The target is a Nitrosopumilus output domain-containing protein from a Thermoprotei archaeon, or perhaps one domain of it: MAKEKEDLREAVLKAIDYALQLFGESVYRVVYYYCEAKFNVKRDELTDPEKIVCLADCITEIFKGASSFLEEQIISSICRSLNVDRKTLPKGFKEALKKLTAYASGAKP
The binder is a minibinder of 84 residues, and its starting sequence is: SMAKQLIKVIDEAIETVESLIEDAEEEGESEEEIEELKKLKKELEEIKKALESGEIGLKEGMRKGFDVIKKVNQKEEISEAKKQ

The site on the target is built mostly from helices. Its greasy part includes L22, F23, V27, V30, I62, F63, A66, F69 and L70. Polar and charged residues sit among and around these: Q21, S26, E61, K64, E72 and Q73, with G24 and G65 in the loops.

The binder meets this site with two helices. From helix 1, Q5 and L6 lie against target F69, and V9 against target A66. From helix 3, M62 and F66 reach the target's aromatic residues, I69 touches A66, and R63, D67, K70 and N73 add hydrogen bonds. Everything here, structures and outcomes alike, is computed by a structure prediction model; no experiment has tested it. Each mutant below is compared with the running best, which at first is the starting design.

What is F66→L, in the middle of helix 3, likely to do to binding?
Prediction: likely diminish it; the mutant ranks worse, and the starting design stays the running best. F66 touches four target residues, F23, F63, A66 and F69, three of them aromatic. With leucine, the model finds no placement it trusts. Leucine is greasy too, but smaller and not aromatic, so it probably fills this pocket less well.

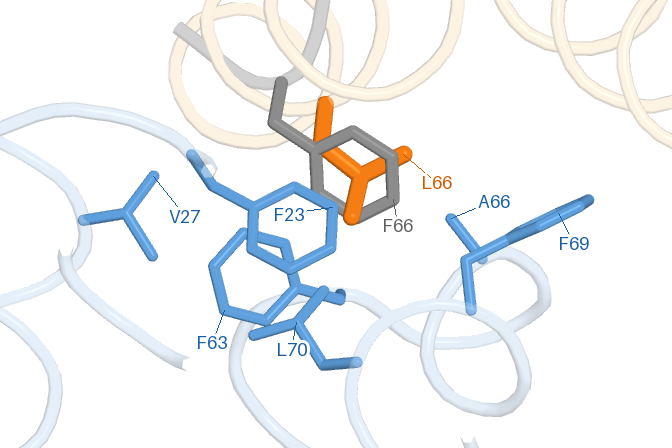
Close-up of F66→L, with the old side chain gray, the new one orange and target residues F23, V27, F63, A66, F69 and L70 blue. Here and below, any dashes link polar atoms that lie close in one sampled model; the text counts only contacts that most of the models share.

Is binding to the target preserved in the K70→D mutant?
Prediction: no, it is strongly reduced, and the running best is unchanged. K70, on helix 3, hydrogen-bonds to target S26 and lies against target V30. The aspartate version has no reliable predicted pose. Aspartate is shorter and negatively charged, which probably suits a spot beside a greasy valine poorly.

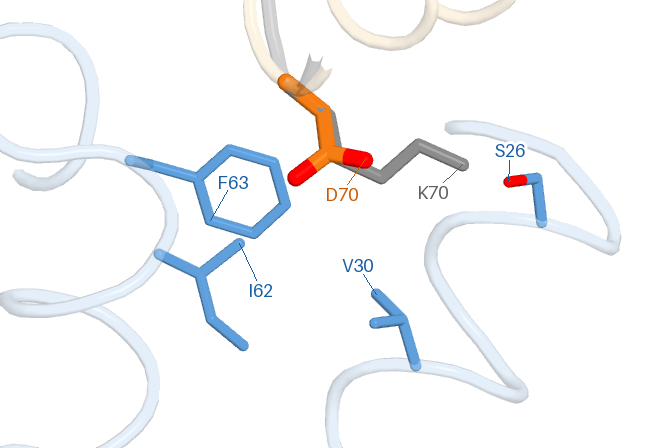
Close-up of K70→D, laid onto the earlier design's pose, with target residues S26, V30, I62 and F63.

Is it correct to say that the N73→I/E77→D mutant outperforms the running best in binding the target?
Prediction: incorrect; it falls far behind, and the starting design is kept. N73 sits near the end of helix 3, where its side chain hydrogen-bonds to the backbone of target I62 and F63 and rests on target K64. E77, one turn further on, only grazes K64. The mutant's pose is not dependable. Isoleucine cannot make N73's side-chain hydrogen bonds, a likely part of the problem, though this pair alone cannot divide the blame.

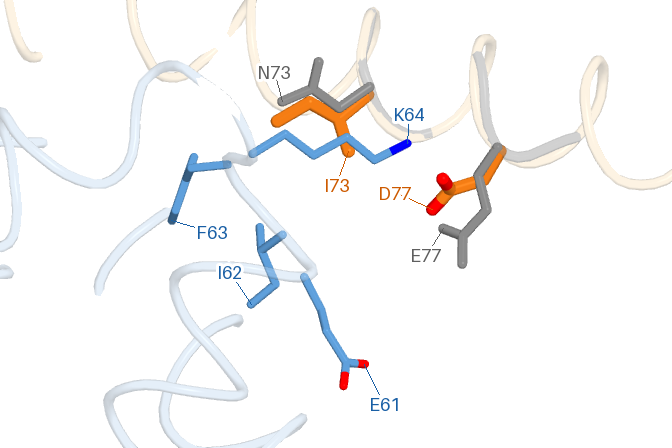
Close-up of N73→I/E77→D, laid onto the earlier design's pose, with target residues E61, I62, F63 and K64.

Does M2→F/E77→K strengthen how the binder holds onto the target?
Prediction: no, binding gets much weaker, so nothing is carried forward. M2, at the start of helix 1, makes only light contact with target F69 and Q73, and E77 is just within reach of target K64. Neither replacement can be placed with confidence. Lysine at 77 puts a positive charge near the positive K64, which may hurt, but the effect of the bulkier phenylalanine is not separated from it.

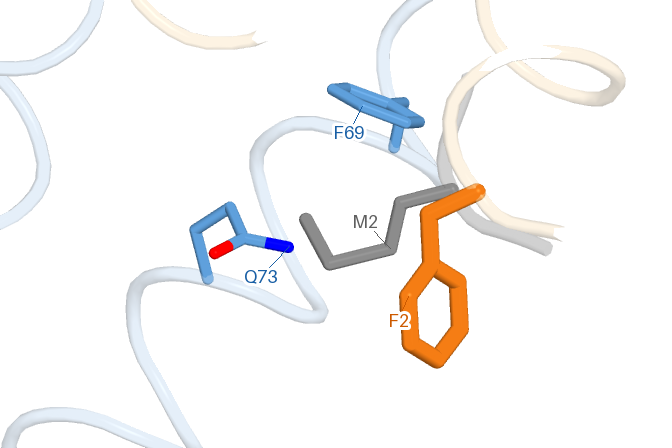
Close-up of M2→F, laid onto the earlier design's pose, with target residues F69 and Q73.

Describe the binding consequence of the L6→A mutant.
Prediction: decline, and a large one; the running best stands. L6, on helix 1, lies against target F69. Alanine keeps the greasy character but loses most of the side chain, and the model no longer commits to a binding pose. The likely reason is lost bulk against F69.

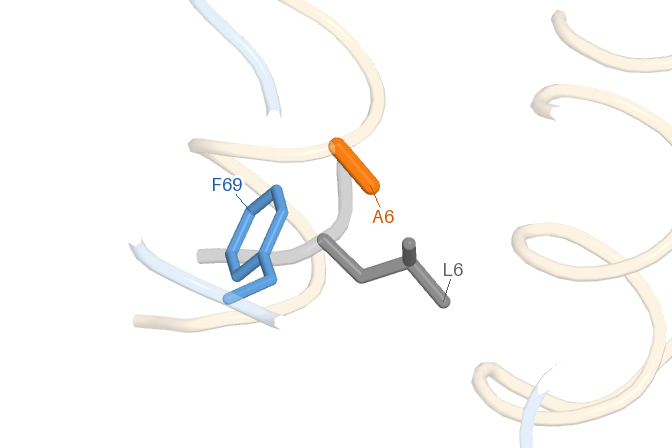
Close-up of L6→A, with target residue F69.

What is Q5→R, next door on helix 1, likely to do to binding?
Prediction: likely enhance it; the mutant ranks better and becomes the running best. Q5 touches only target F69. R5 keeps that contact and adds a salt bridge with target E72, while the unchanged M2 now settles against F69 as well. The new pairing of opposite charges is a plausible source of the gain.

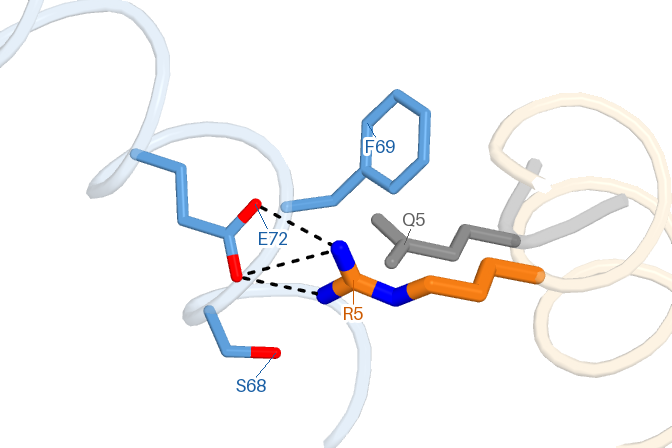
Close-up of Q5→R, with target residues S68, F69 and E72.

Is binding to the target preserved in the R5→P mutant?
Prediction: no, it is sharply reduced, and R5 stays. The replacement removes the side chain that pairs with target E72 and covers target F69, and no trustworthy pose remains. Proline also tends to disrupt helices, so the damage may reach beyond this one contact.

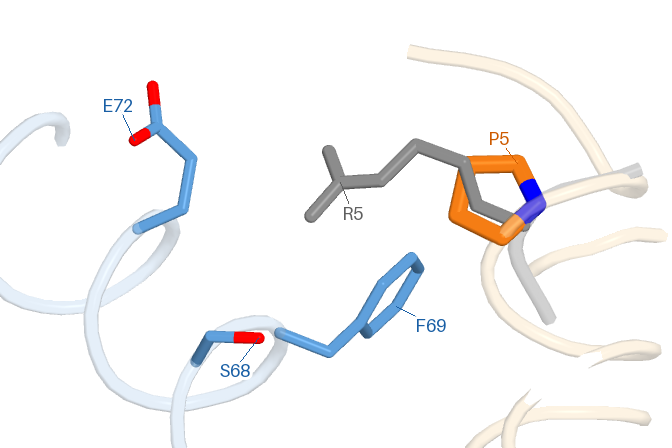
Close-up of R5→P, with target residues S68, F69 and E72.

Is it correct to say that the R5→A/N73→S mutant outperforms the running best in binding the target?
Prediction: incorrect; it underperforms by a wide margin, and the running best holds. Alanine cannot form R5's salt bridge with target E72. Serine is polar like N73 but shorter, so it may not reach the backbone of target I62 and F63 in the same way. The predicted pose is unreliable, and the two losses cannot be told apart.

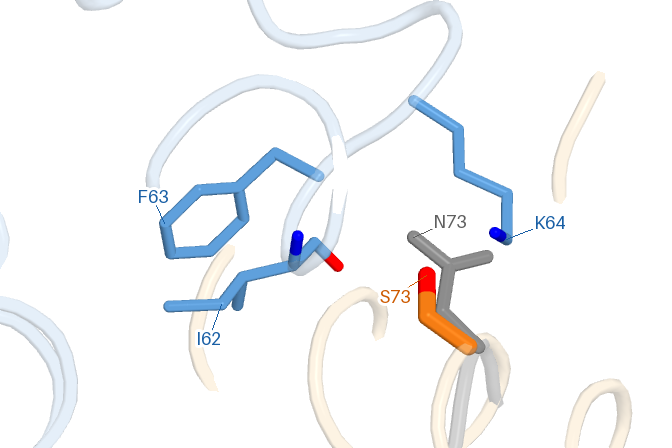
Close-up of N73→S, laid onto the earlier design's pose, with target residues I62, F63 and K64.

Does F66→Y/I69→A strengthen how the binder holds onto the target?
Prediction: no, binding gets far weaker, and both original residues remain. F66 sits among target F23, F63, A66 and F69, while I69 covers target A66. Tyrosine stays aromatic but brings a polar hydroxyl into greasy surroundings, and alanine gives up bulk. Either could contribute to the loss of a confident pose; the pair doesn't show which matters more.

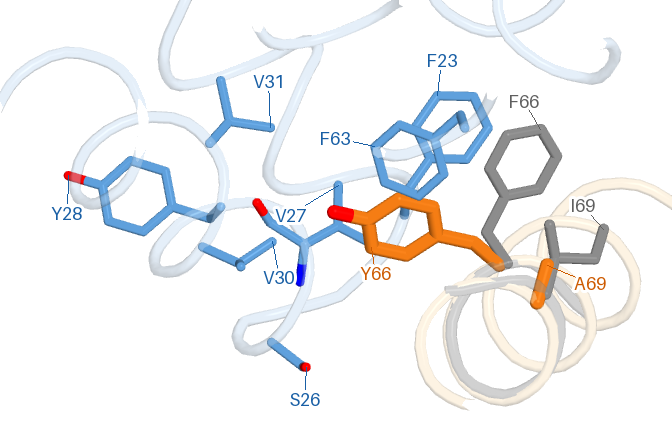
Close-up of F66→Y/I69→A, laid onto the earlier design's pose, with target residues F23, S26, V27, Y28, V30, V31 and F63.

Describe the binding consequence of the K59→L mutant.
Prediction: decline, again a large one, leaving the running best in place. K59, toward the start of helix 3, only skims target L22. L59 makes a fuller contact with that same leucine, greasy against greasy, yet the mutant ranks far lower. The contacts do not explain this result.

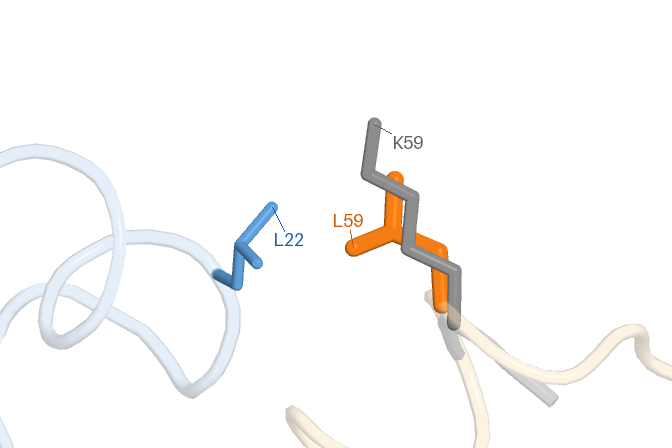
Close-up of K59→L, with target residue L22.

What is R5→T/D67→N likely to do to binding?
Prediction: likely diminish it greatly; the running best does not change. T5 still touches target F69 but has no charge to pair with target E72. N67, on helix 3, loses the hydrogen bond that D67 makes to target S26 and keeps only a slight contact. The missing salt bridge is a reasonable suspect, though the two replacements are not tested separately.

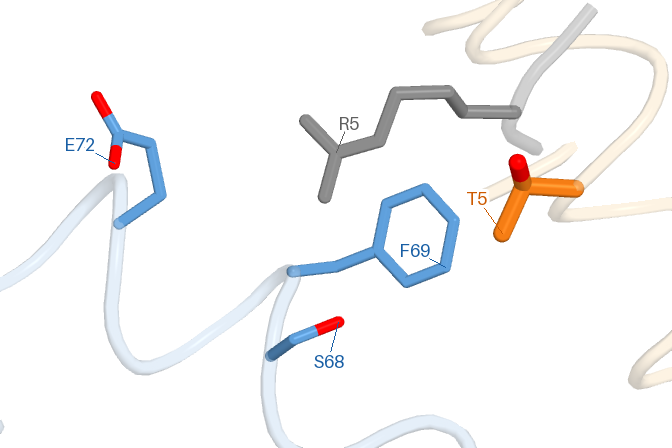
Close-up of R5→T, with target residues S68, F69 and E72.

Is binding to the target preserved in the D67→L/K70→M mutant?
Prediction: preserved and improved; it becomes the new running best. Both original side chains hydrogen-bond to target S26, and both of those bonds disappear. In return, M70 lies against S26, V30, I62 and F63 of the target, whereas L67 barely meets S26. The wider greasy contact at 70 probably helps, but the pair was changed together, so the credit stays shared.

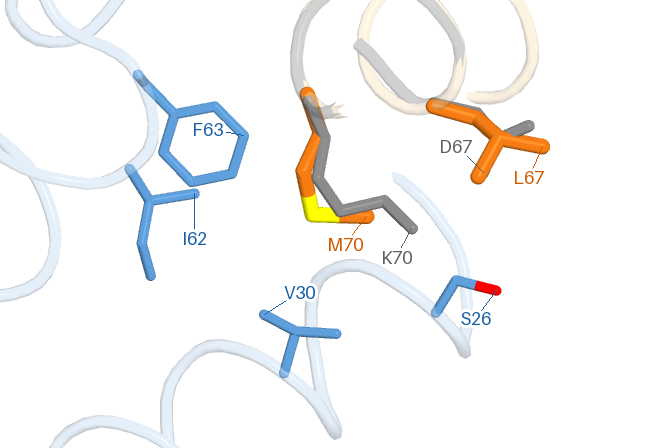
Close-up of D67→L/K70→M, with target residues S26, V30, I62 and F63.

Is it correct to say that the R63→F mutant outperforms the running best in binding the target?
Prediction: incorrect; it underperforms badly, and R63 is retained. R63, on helix 3, hydrogen-bonds through its side chain to the backbone of target Q21 and lies against target F23 and G24. F63 keeps only the G24 contact. A new hydrogen bond between binder R5 and target S68 does not rescue the ranking. Losing a long, charged side chain here is the likely cost.

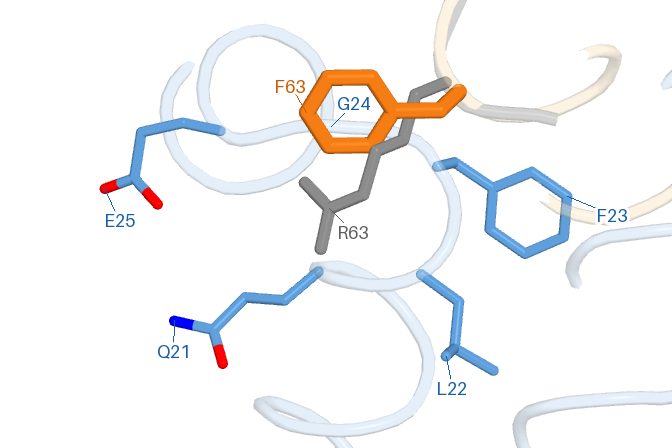
Close-up of R63→F, with target residues Q21, L22, F23, G24 and E25.

Does M2→L/R63→K strengthen how the binder holds onto the target?
Prediction: yes, it strengthens binding, and this mutant takes over as the running best. L2 makes a fuller contact with target F69 than M2 does. K63 gives up the hydrogen bond to Q21's backbone, yet touches L22, F23 and G24 of the target. It stays long and positively charged, which may be why this position tolerates it. How much each replacement contributes is unknown.

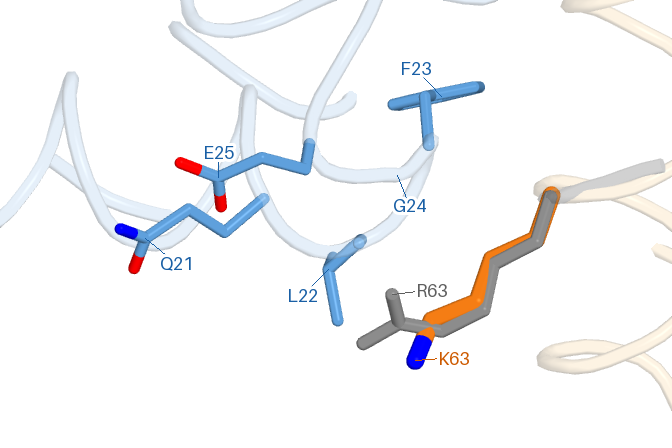
Close-up of R63→K, with target residues Q21, L22, F23, G24 and E25.

Describe the binding consequence of the M62→R mutant.
Prediction: decline, and a steep one; the running best keeps M62. This helix 3 methionine touches target L22, F23 and F69. R62 gains a hydrogen bond to the backbone of L22 but loses F69. Putting a charged side chain where a greasy one met two aromatic residues is probably unfavorable.

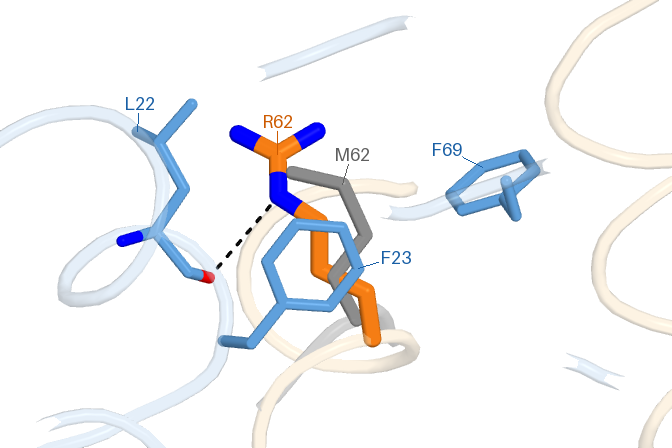
Close-up of M62→R, with target residues L22, F23 and F69.

What is E77→D, this time on its own, likely to do to binding?
Prediction: likely enhance it; the mutant ranks better and becomes the running best. E77 makes only faint contact with target E61 and K64. D77 is one carbon shorter, keeps the negative charge, and is modelled in a salt bridge with K64. That bridge is the likely reason for the gain.

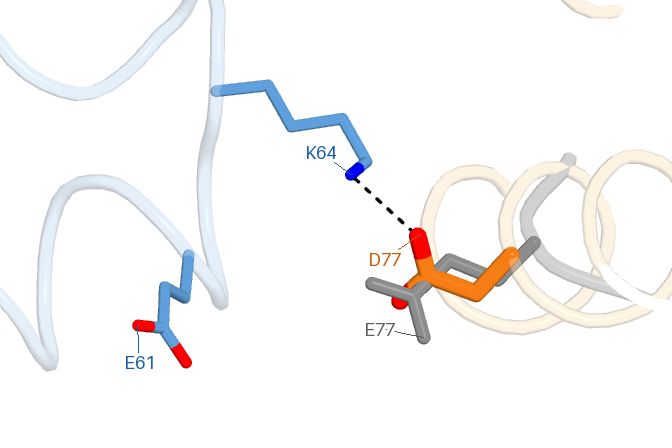
Close-up of E77→D, with target residues E61 and K64.

That last mutant is the best design overall, carrying M2→L, Q5→R, R63→K, D67→L, K70→M and E77→D, and it is predicted to rank far better than the start, with a confident interface: SLAKRLIKVIDEAIETVESLIEDAEEEGESEEEIEELKKLKKELEEIKKALESGEIGLKEGMKKGFLVIMKVNQKEDISEAKKQ

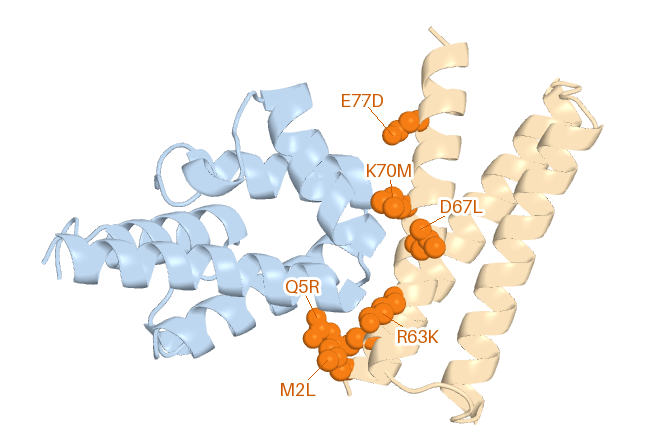
The whole final complex, with the target pale blue, the binder pale orange, and the side chains that differ from the start shown as orange spheres.

What does this target want from a binder? The predictions favor a greasy core with charged or polar contacts around it. At position 66, phenylalanine is favored among target F23, F63, A66 and F69: leucine ranks worse, and tyrosine fails in a pair. L6 needs its bulk against F69, and M62 should stay greasy rather than charged. I69 fits A66, although its loss is tested only alongside another change.

Around that core, position 5 favors arginine, which can touch F69 and pair with E72. Proline there is strongly disfavored, and alanine and threonine fail in combinations. Position 63 favors a long, positive side chain over phenylalanine. Position 77 favors aspartate near K64, while lysine appears only in a failed pair. N73 is best kept for its hydrogen bonds to the backbone of I62 and F63, though both of its replacements were tested with other changes.

Two lessons stay tentative. Methionine at 70 and leucine at 67 do well together, and leucine at 2 does well alongside lysine at 63, but neither pair is untangled. Aspartate at 70 is best avoided. K59 is best left alone too, a reminder that a fuller contact does not guarantee a better predicted binder.